# Fitting a minibinder to a bacterial nuclease

An isoleucine, one of three clustered in a single loop, marks this site on a bacterial putative pre-16S rRNA nuclease. Facing it is a 63-residue minibinder with two helices joined by a loop.

Target: MGRVLGIDYGDSRIGLAMSDPIKIIASPFKTIRNEGNEKCLQVFQSLIKEKDVEAIVVGLPIGLKGQETAQTKKVREFVNLLYALKLPIHLEDERLSSVSAEKSMIQQNIKTGHNKGLIDQRAAAIILQQFLDKQNR

Starting binder: HLSRRERRRRERAEMRVEHRKYFPEALRDLYQQYRQGIVSLAEYRARRKAAHEAFERKMRKLQ

Predicted complex (target, then binder):
């Protein structure tokens, strides 16, 4: 039994979500600053050990018509880095999830702007929960 | 080398132990997301129900 780490990659911040060990519920976990690939890997290596992470899910921001965007390419480069962690890496297509709708509802409820990290963590949790729901069908 | 039936029985037992250990905490985290305004009441209830159903499906697959 091990947890799944969910990731919403961004240029400035990376949102993280964590599953329970039986992989049923995804929860917002933390937001980290994106300080470059090596520092990010160090954080993930520590989390994998501390939380007994056995798989990683990364949201893939692809264009509505399936086209690659600049952000898509950045995420793919980030994912290539994650292969060094030697865990299964899954890409979750963000078009097929409620991520955009959920981000809008969260911002509507938190209109002060004080919770940008929370938005990132919740996006990661939505992505991870979608993956878990598919695995549990 | 365990038989297929013995592996399933061990996996079910382990799943019950892990469920009892971690599931209440995961549901409390989900409830706190509702309290914090991150998820709606309807979403909380749907996710709670889906979580119970997902556990039952996992157990059925190990029978």
């Amino acid at each position: 039994m091990g947890r799944v780490l969910g990731i919403d990659y961004g240029d400035s911040r990376i949102g993280l979500a964590m599953s329970d060990p039986i992989k049923i519920i995804a929860s917002p976990f933390k937001t980290i600053r994106n300080e470059g690939n090596e520092k990010c890997l160090q954080v993930f290596q520590s989390l994998i050990k501390e939380k007994d992470v056995e798989a990683i899910v990364v949201g893939l921001p692809i264009g509505l018509k399936g086209q690659e965007t600049a952000q898509t390419k950045k995420v793919r480069e980030f994912v290539n880095l994650l292969y060094a962690l030697k865990l299964p890496i899954h890409l979750e297509d963000e078009r097929l999830s409620s991520v955009s709708a959920e981000k809008s509802m969260i911002q509507q409820n938190i209109k002060t702007g004080h919770n940008k990290g929370l938005i990132d963590q919740r996006a990661a949790a939505i992505i991870l929960q979608q993956f878990l729901d598919k695995q549990n069908r | 080398h365990l038989s297929r039936r013995e592996r399933r029985r061990r996996e079910r037992a382990e799943m019950r132990v892990e469920h009892r250990k971690y599931f209440p905490e995961a549901l409390r985290d989900l409830y706190q997301q509702y309290r914090q305004g991150i998820v709606s009441l309807a979403e909380y209830r749907a996710r709670r129900k889906a979580a119970h159903e997902a556990f039952e499906r996992k157990m059925r697959k190990l029978q």

The binder's helices initially cover that residue, target Ile22, and its neighbours Ile24 and Ile25, while the connecting loop reaches target Arg122. All structures and outcomes here are computed, not measured.

## Helix 1 and its surroundings

Step 1. Binder Asp29, in helix 1, grazes target Ser27. What does removing its charge with D29N do?

Result: A predicted gain, so D29N is kept. Asn29 still only grazes Ser27. The benefit may be indirect, since binder Glu25 gains a salt bridge with target Arg3 and the packing around target Ile22 rearranges.

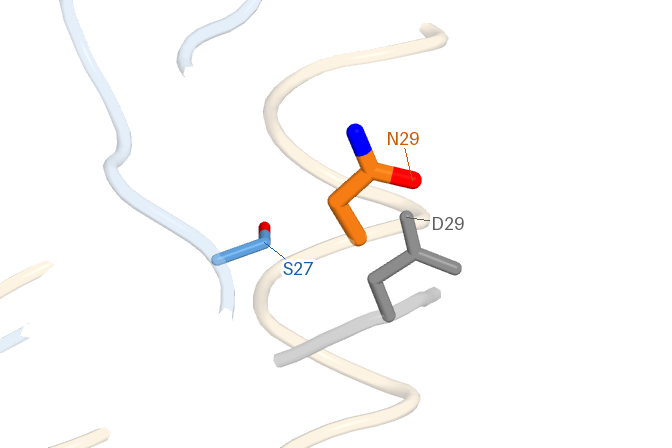
D29N beside target Ser27, with the old side chain gray, the new one orange and target residues blue. Dashes in these pictures mark polar contacts in a single prediction; the text counts only contacts that most of the models share.

Step 2. Binder Gln33 hydrogen-bonds to the target's Ala26 backbone and Ser27 and rests against its Pro28. In the binder's loop, Val39 brushes target Arg122. How does Q33L+V39I fare?

Result: The pair ranks worse and is dropped. Ile39 still brushes Arg122, while Leu33 keeps Pro28 but cannot make the hydrogen bonds. That may be the cost, though neither mutation is tested alone.

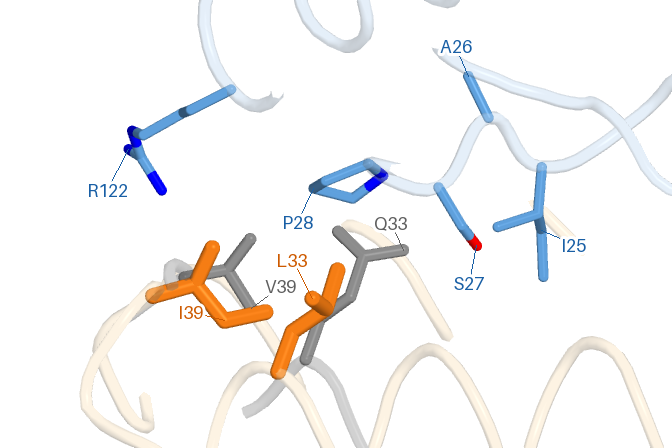
Q33L+V39I with target Ile25, Ala26, Ser27, Pro28 and Arg122.

Step 3. Binder Glu25 pairs with target Arg3. What follows from E25H?

Result: The modelled interaction gets weaker, so Glu25 stays. His25 finds no lasting contact, probably because a mostly neutral ring cannot replace a carboxylate opposite arginine.

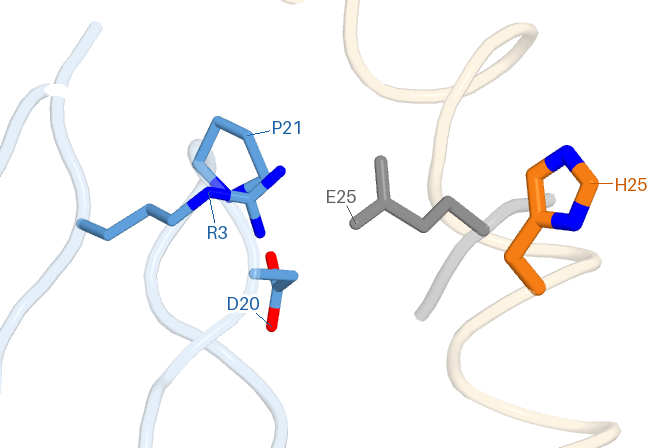
E25H with target Arg3, Asp20 and Pro21.

## Across both helices

Step 4. Neither binder Met15 in helix 1 nor His52 in helix 2 touches the target consistently. What is the effect of M15Q+H52F?

Result: A large predicted loss, and both are discarded. The binder can no longer be placed reliably, which the old contacts do not explain.

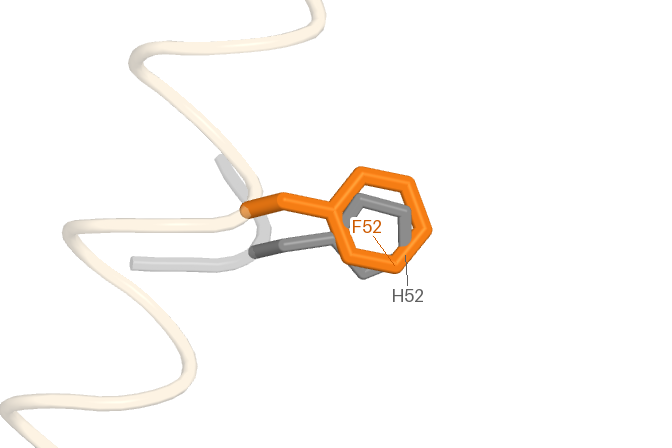
H52F, with the variant superimposed on the earlier design's pose.

Step 5. Binder Ala26, in helix 1, lies against target Asp20 and Ile25. How does the long, positive side chain of A26R do there?

Result: It ranks far worse, and alanine stays. Arg26 retains both contacts and adds hydrogen bonds to the target's Ser19 backbone and Ser27. However, it sits near target Arg3, whose salt bridge with binder Glu25 disappears. Repulsion and bulk probably outweigh the new bonds.

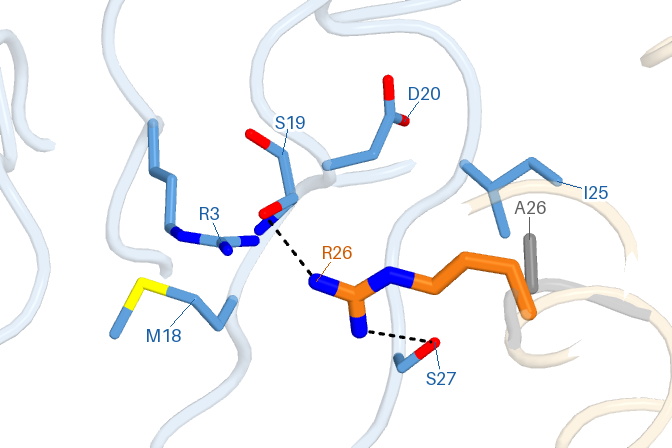
A26R with target Arg3, Ser19, Asp20, Ile25 and Ser27, the old binder overlaid on the new pose.

Step 6. Binder Glu18, in helix 1, touches target Met1. Binder Arg47, in helix 2, meets target Gln129 and forms a salt bridge with target Asp133. What about E18I+R47Y?

Result: This variant is predicted to bind much more weakly and is set aside. The pose shifts, with Ile18 adding target Pro21 and Ile22 and Tyr47 hydrogen-bonding to target Arg122. Losing the salt bridges to target Asp133 and Arg3 may matter, but the mutations' effects cannot be separated.

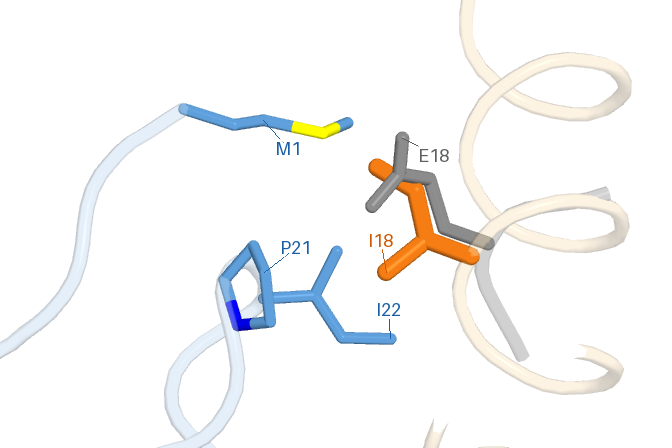
E18I with target Met1, Pro21 and Ile22, the old binder overlaid on the new pose.

## The connecting loop and helix 1

Step 7. Binder Asn29 skims target Ser27, and Ile38 in the binder's loop leans on target Pro28 and Arg122. What does N29D+I38D bring?

Result: It ranks better and becomes the best design so far. Asp38 packs against Arg122 and forms a salt bridge with it, while Asp29 makes only glancing contacts. Because N29D undoes step 1, this design differs from the start by I38D alone. Its advantage over the start therefore belongs to that mutation, plausibly through charge pairing.

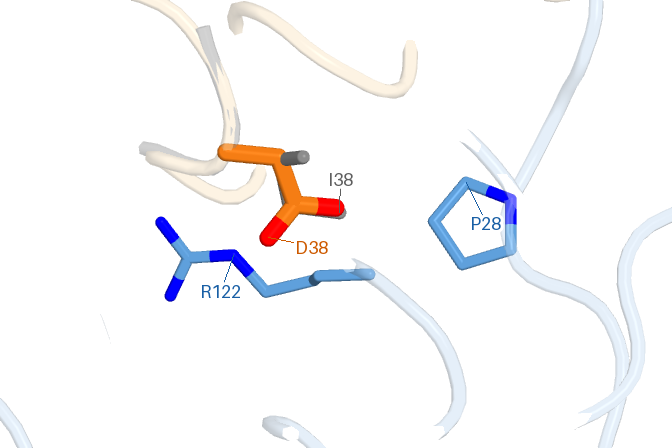
I38D with target Pro28 and Arg122.

Step 8. Binder Leu30, in helix 1, sits on target Ile25. How does the aromatic replacement L30Y compare?

Result: The modelled interaction gets much weaker, so leucine remains. Tyr30 has no stable contact, the binder shifts, and the salt bridge to target Arg3 is lost. The ring probably fits poorly where leucine met isoleucine.

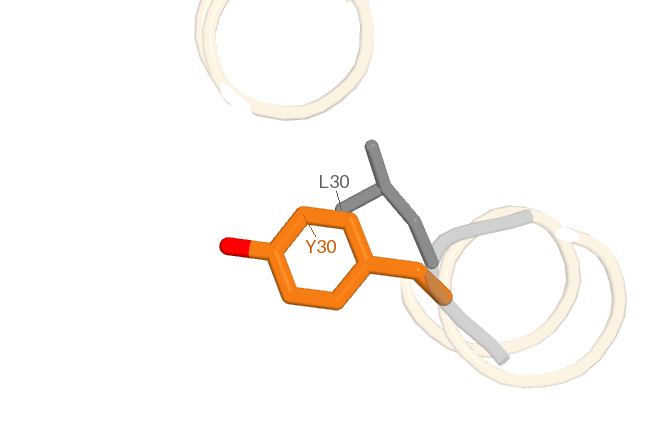
L30Y, with the old binder overlaid on the new pose.

Step 9. The methyl group of binder Ala26 touches target Asp20 and Ile25. What happens when A26G removes it?

Result: A large predicted loss rules it out. Gly26 holds no contact, and the binder adopts a different pose. Alanine likely fills a small space while supporting the helix better than flexible glycine.

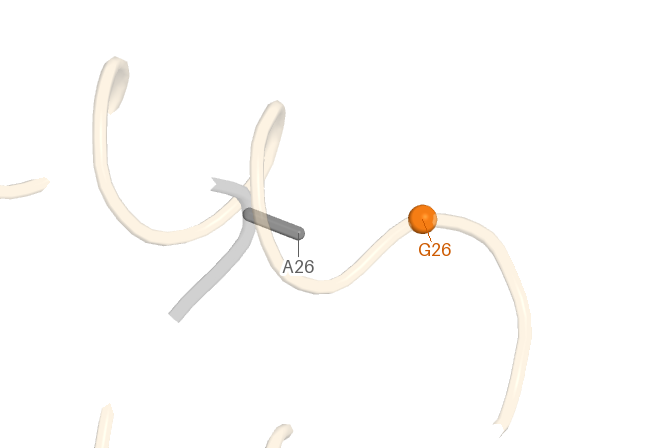
A26G, with the old binder overlaid on the new pose.

Step 10. Binder Asp38 pairs with target Arg122. What comes of D38E, which keeps the charge and adds a methylene?

Result: It ranks far worse, and Asp38 is retained. Glu38 preserves both packing and salt bridge, so the contacts do not explain the drop. The shorter side chain may offer better geometry.

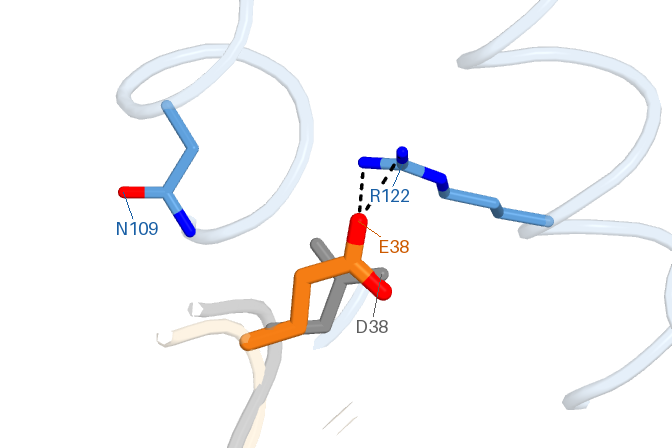
D38E with target Asn109 and Arg122, the old binder overlaid on the new pose.

Step 11. Binder Asp29 lightly contacts target Asp20, Ile25 and Ser27, while binder Gln33 hydrogen-bonds to the target's strand at Ala26 and Ser27. Where does D29R+Q33M rank?

Result: About level, so the pair is not adopted. Arg29 grazes Ser27, and Met33 lies against target Ser27 and Pro28. Packing may substitute for the hydrogen bonds, or the mutations may offset each other.

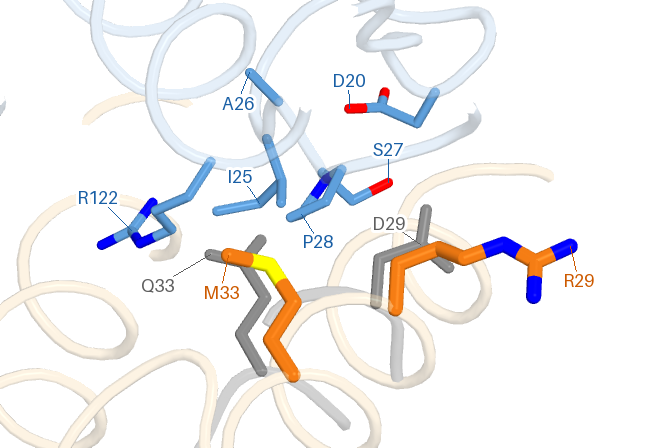
D29R+Q33M with target Asp20, Ile25, Ala26, Ser27 and Pro28.

## The target's termini and isoleucine loop

Step 12. Binder Arg57, in helix 2, hydrogen-bonds to the backbone of target Asn136 and lies along target Arg137. What does R57Y do?

Result: It is predicted to be very harmful and is dropped. Tyr57 touches both residues and hydrogen-bonds to the Arg137 backbone instead. These contacts offer no clear reason for so large a loss.

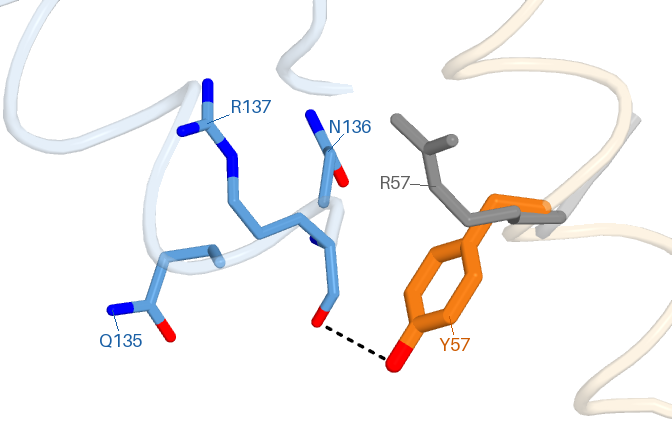
R57Y with target Gln135, Asn136 and Arg137.

Step 13. Neighbouring binder Lys58 hydrogen-bonds to the target's Ile22 backbone and Asn136 and covers its Ile24. How does K58W fare?

Result: It is predicted to be harmless but no real help, so lysine stays. Trp58 keeps only the bond to Asn136, suggesting that lysine's other contacts are dispensable.

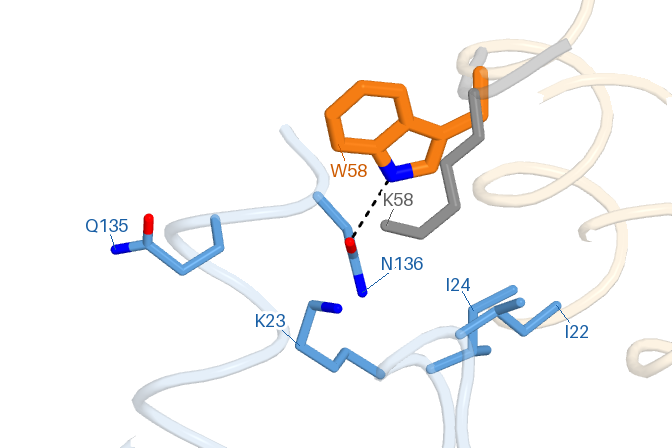
K58W with target Ile22, Ile24 and Asn136.

Step 14. Binder Glu25, in helix 1, now touches target Pro21 as well as pairing with target Arg3. What does the charge reversal E25K do?

Result: Predicted binding is much weaker, and glutamate remains. Lys25 makes no persistent contact, and the pose shifts. Together with E25H, this suggests that losing the attraction to Arg3 hurts and that a like charge hurts more.

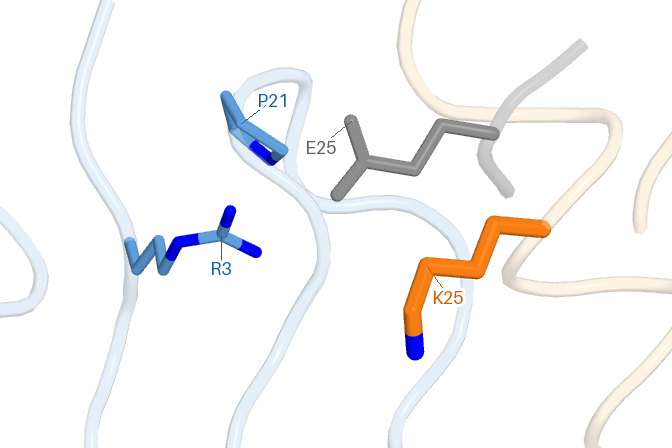
E25K with target Arg3 and Pro21.

Step 15. Binder Arg57 contacts target Asn136 and Arg137. What is the outcome of R57K, which preserves the positive charge?

Result: A large predicted loss, leaving arginine in place. The variant has no dependable modelled position. Since tyrosine also fares badly, arginine's reach and guanidinium group may matter more than charge alone.

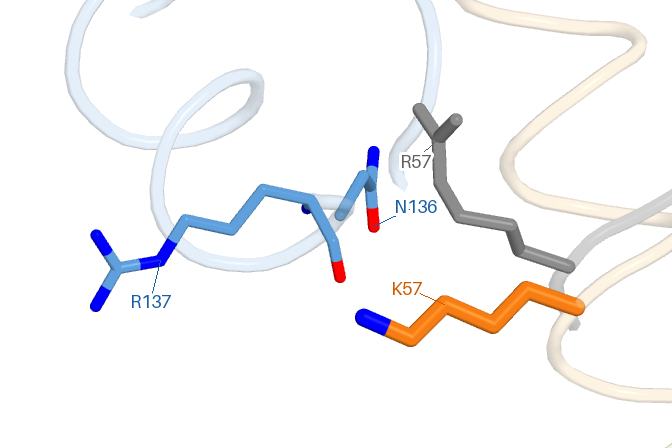
R57K on the earlier design's pose, with target Asn136 and Arg137.

Step 16. Binder Ala26 meets target Asp20 and Ile25, and binder Lys58 meets target Ile22, Ile24 and Asn136. How does A26Y+K58I compare?

Result: It ranks far worse and is discarded. The binder's placement becomes uncertain. Tyr26 may crowd the target's loop, and the Ile58 side chain cannot hydrogen-bond to Asn136, so either could contribute.

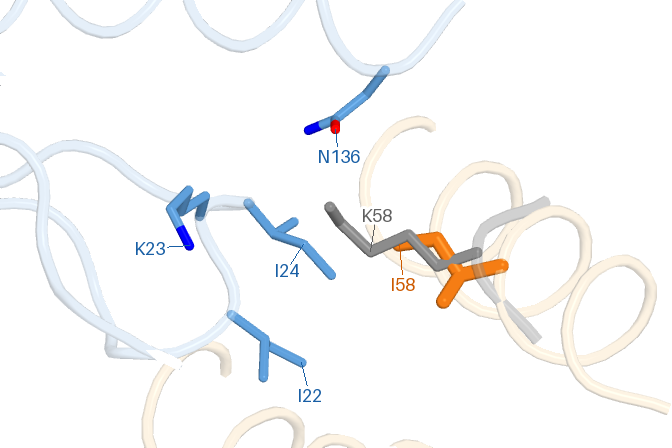
K58I on the earlier design's pose, with target Ile22, Lys23, Ile24 and Asn136.

Step 17. Binder Phe55, in helix 2, just reaches target Ile22 and Ile24, while binder Ala26 rests on target Asp20 and Ile25. What does A26Y+F55Y give?

Result: Another large predicted loss, with no trustworthy pose, and the pair is not kept. Bulk at position 26 is the suspect shared with steps 5 and 16, although A26Y is never tested alone.

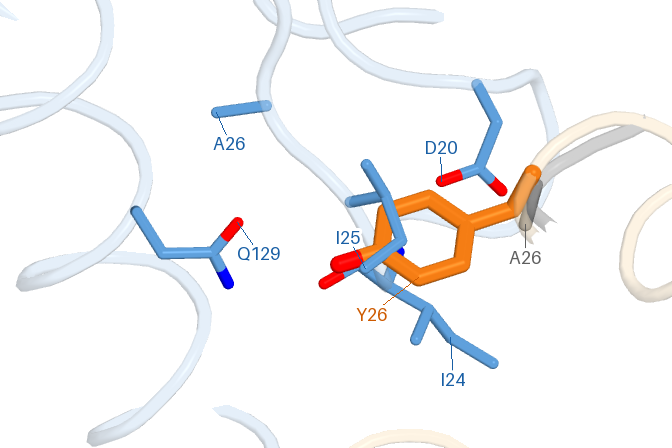
A26Y on the earlier design's pose, with target Asp20, Ile24, Ile25 and Gln129.

## The whole interface

The best design overall comes from step 7. It carries only I38D and ranks far better than the start.

Final binder: HLSRRERRRRERAEMRVEHRKYFPEALRDLYQQYRQGDVSLAEYRARRKAAHEAFERKMRKLQ

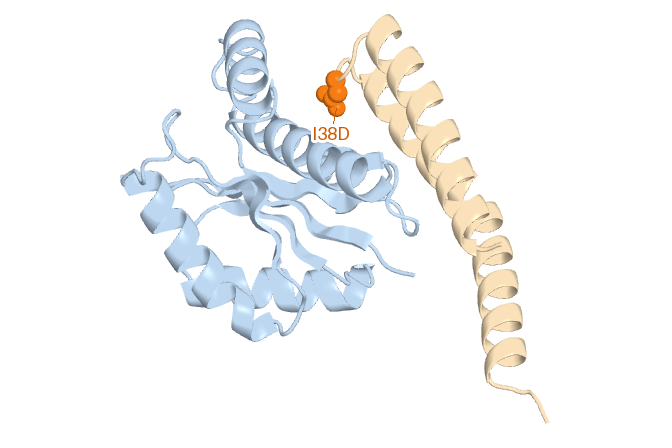
The final complex, with the target pale blue, the binder pale orange and the I38D side chain as orange spheres.

The predictions favor a snug, largely nonpolar cover for the target's isoleucine loop. Binder His19, Tyr22 and Phe23 surround target Ile22, binder Phe23 and Ala54 meet target Ile24, and binder Ala26 and Leu30 rest on target Ile25. Position 26 appears to need alanine's small size, and position 30 prefers leucine to tyrosine.

Around this patch, they favor acidic side chains opposite the target's arginines: binder Glu25 for Arg3 and binder Asp38 for Arg122. Binder Arg57 is preferred at the target's C-terminus. Binder positions 33 and 58 look more tolerant, accepting methionine (alongside Arg29) and tryptophan, respectively.

The predictions argue against positive charge near target Arg3, against glycine or bulk at binder position 26, and against assuming that a similar side chain will serve, since D38E and R57K both preserve charge yet bring large predicted losses.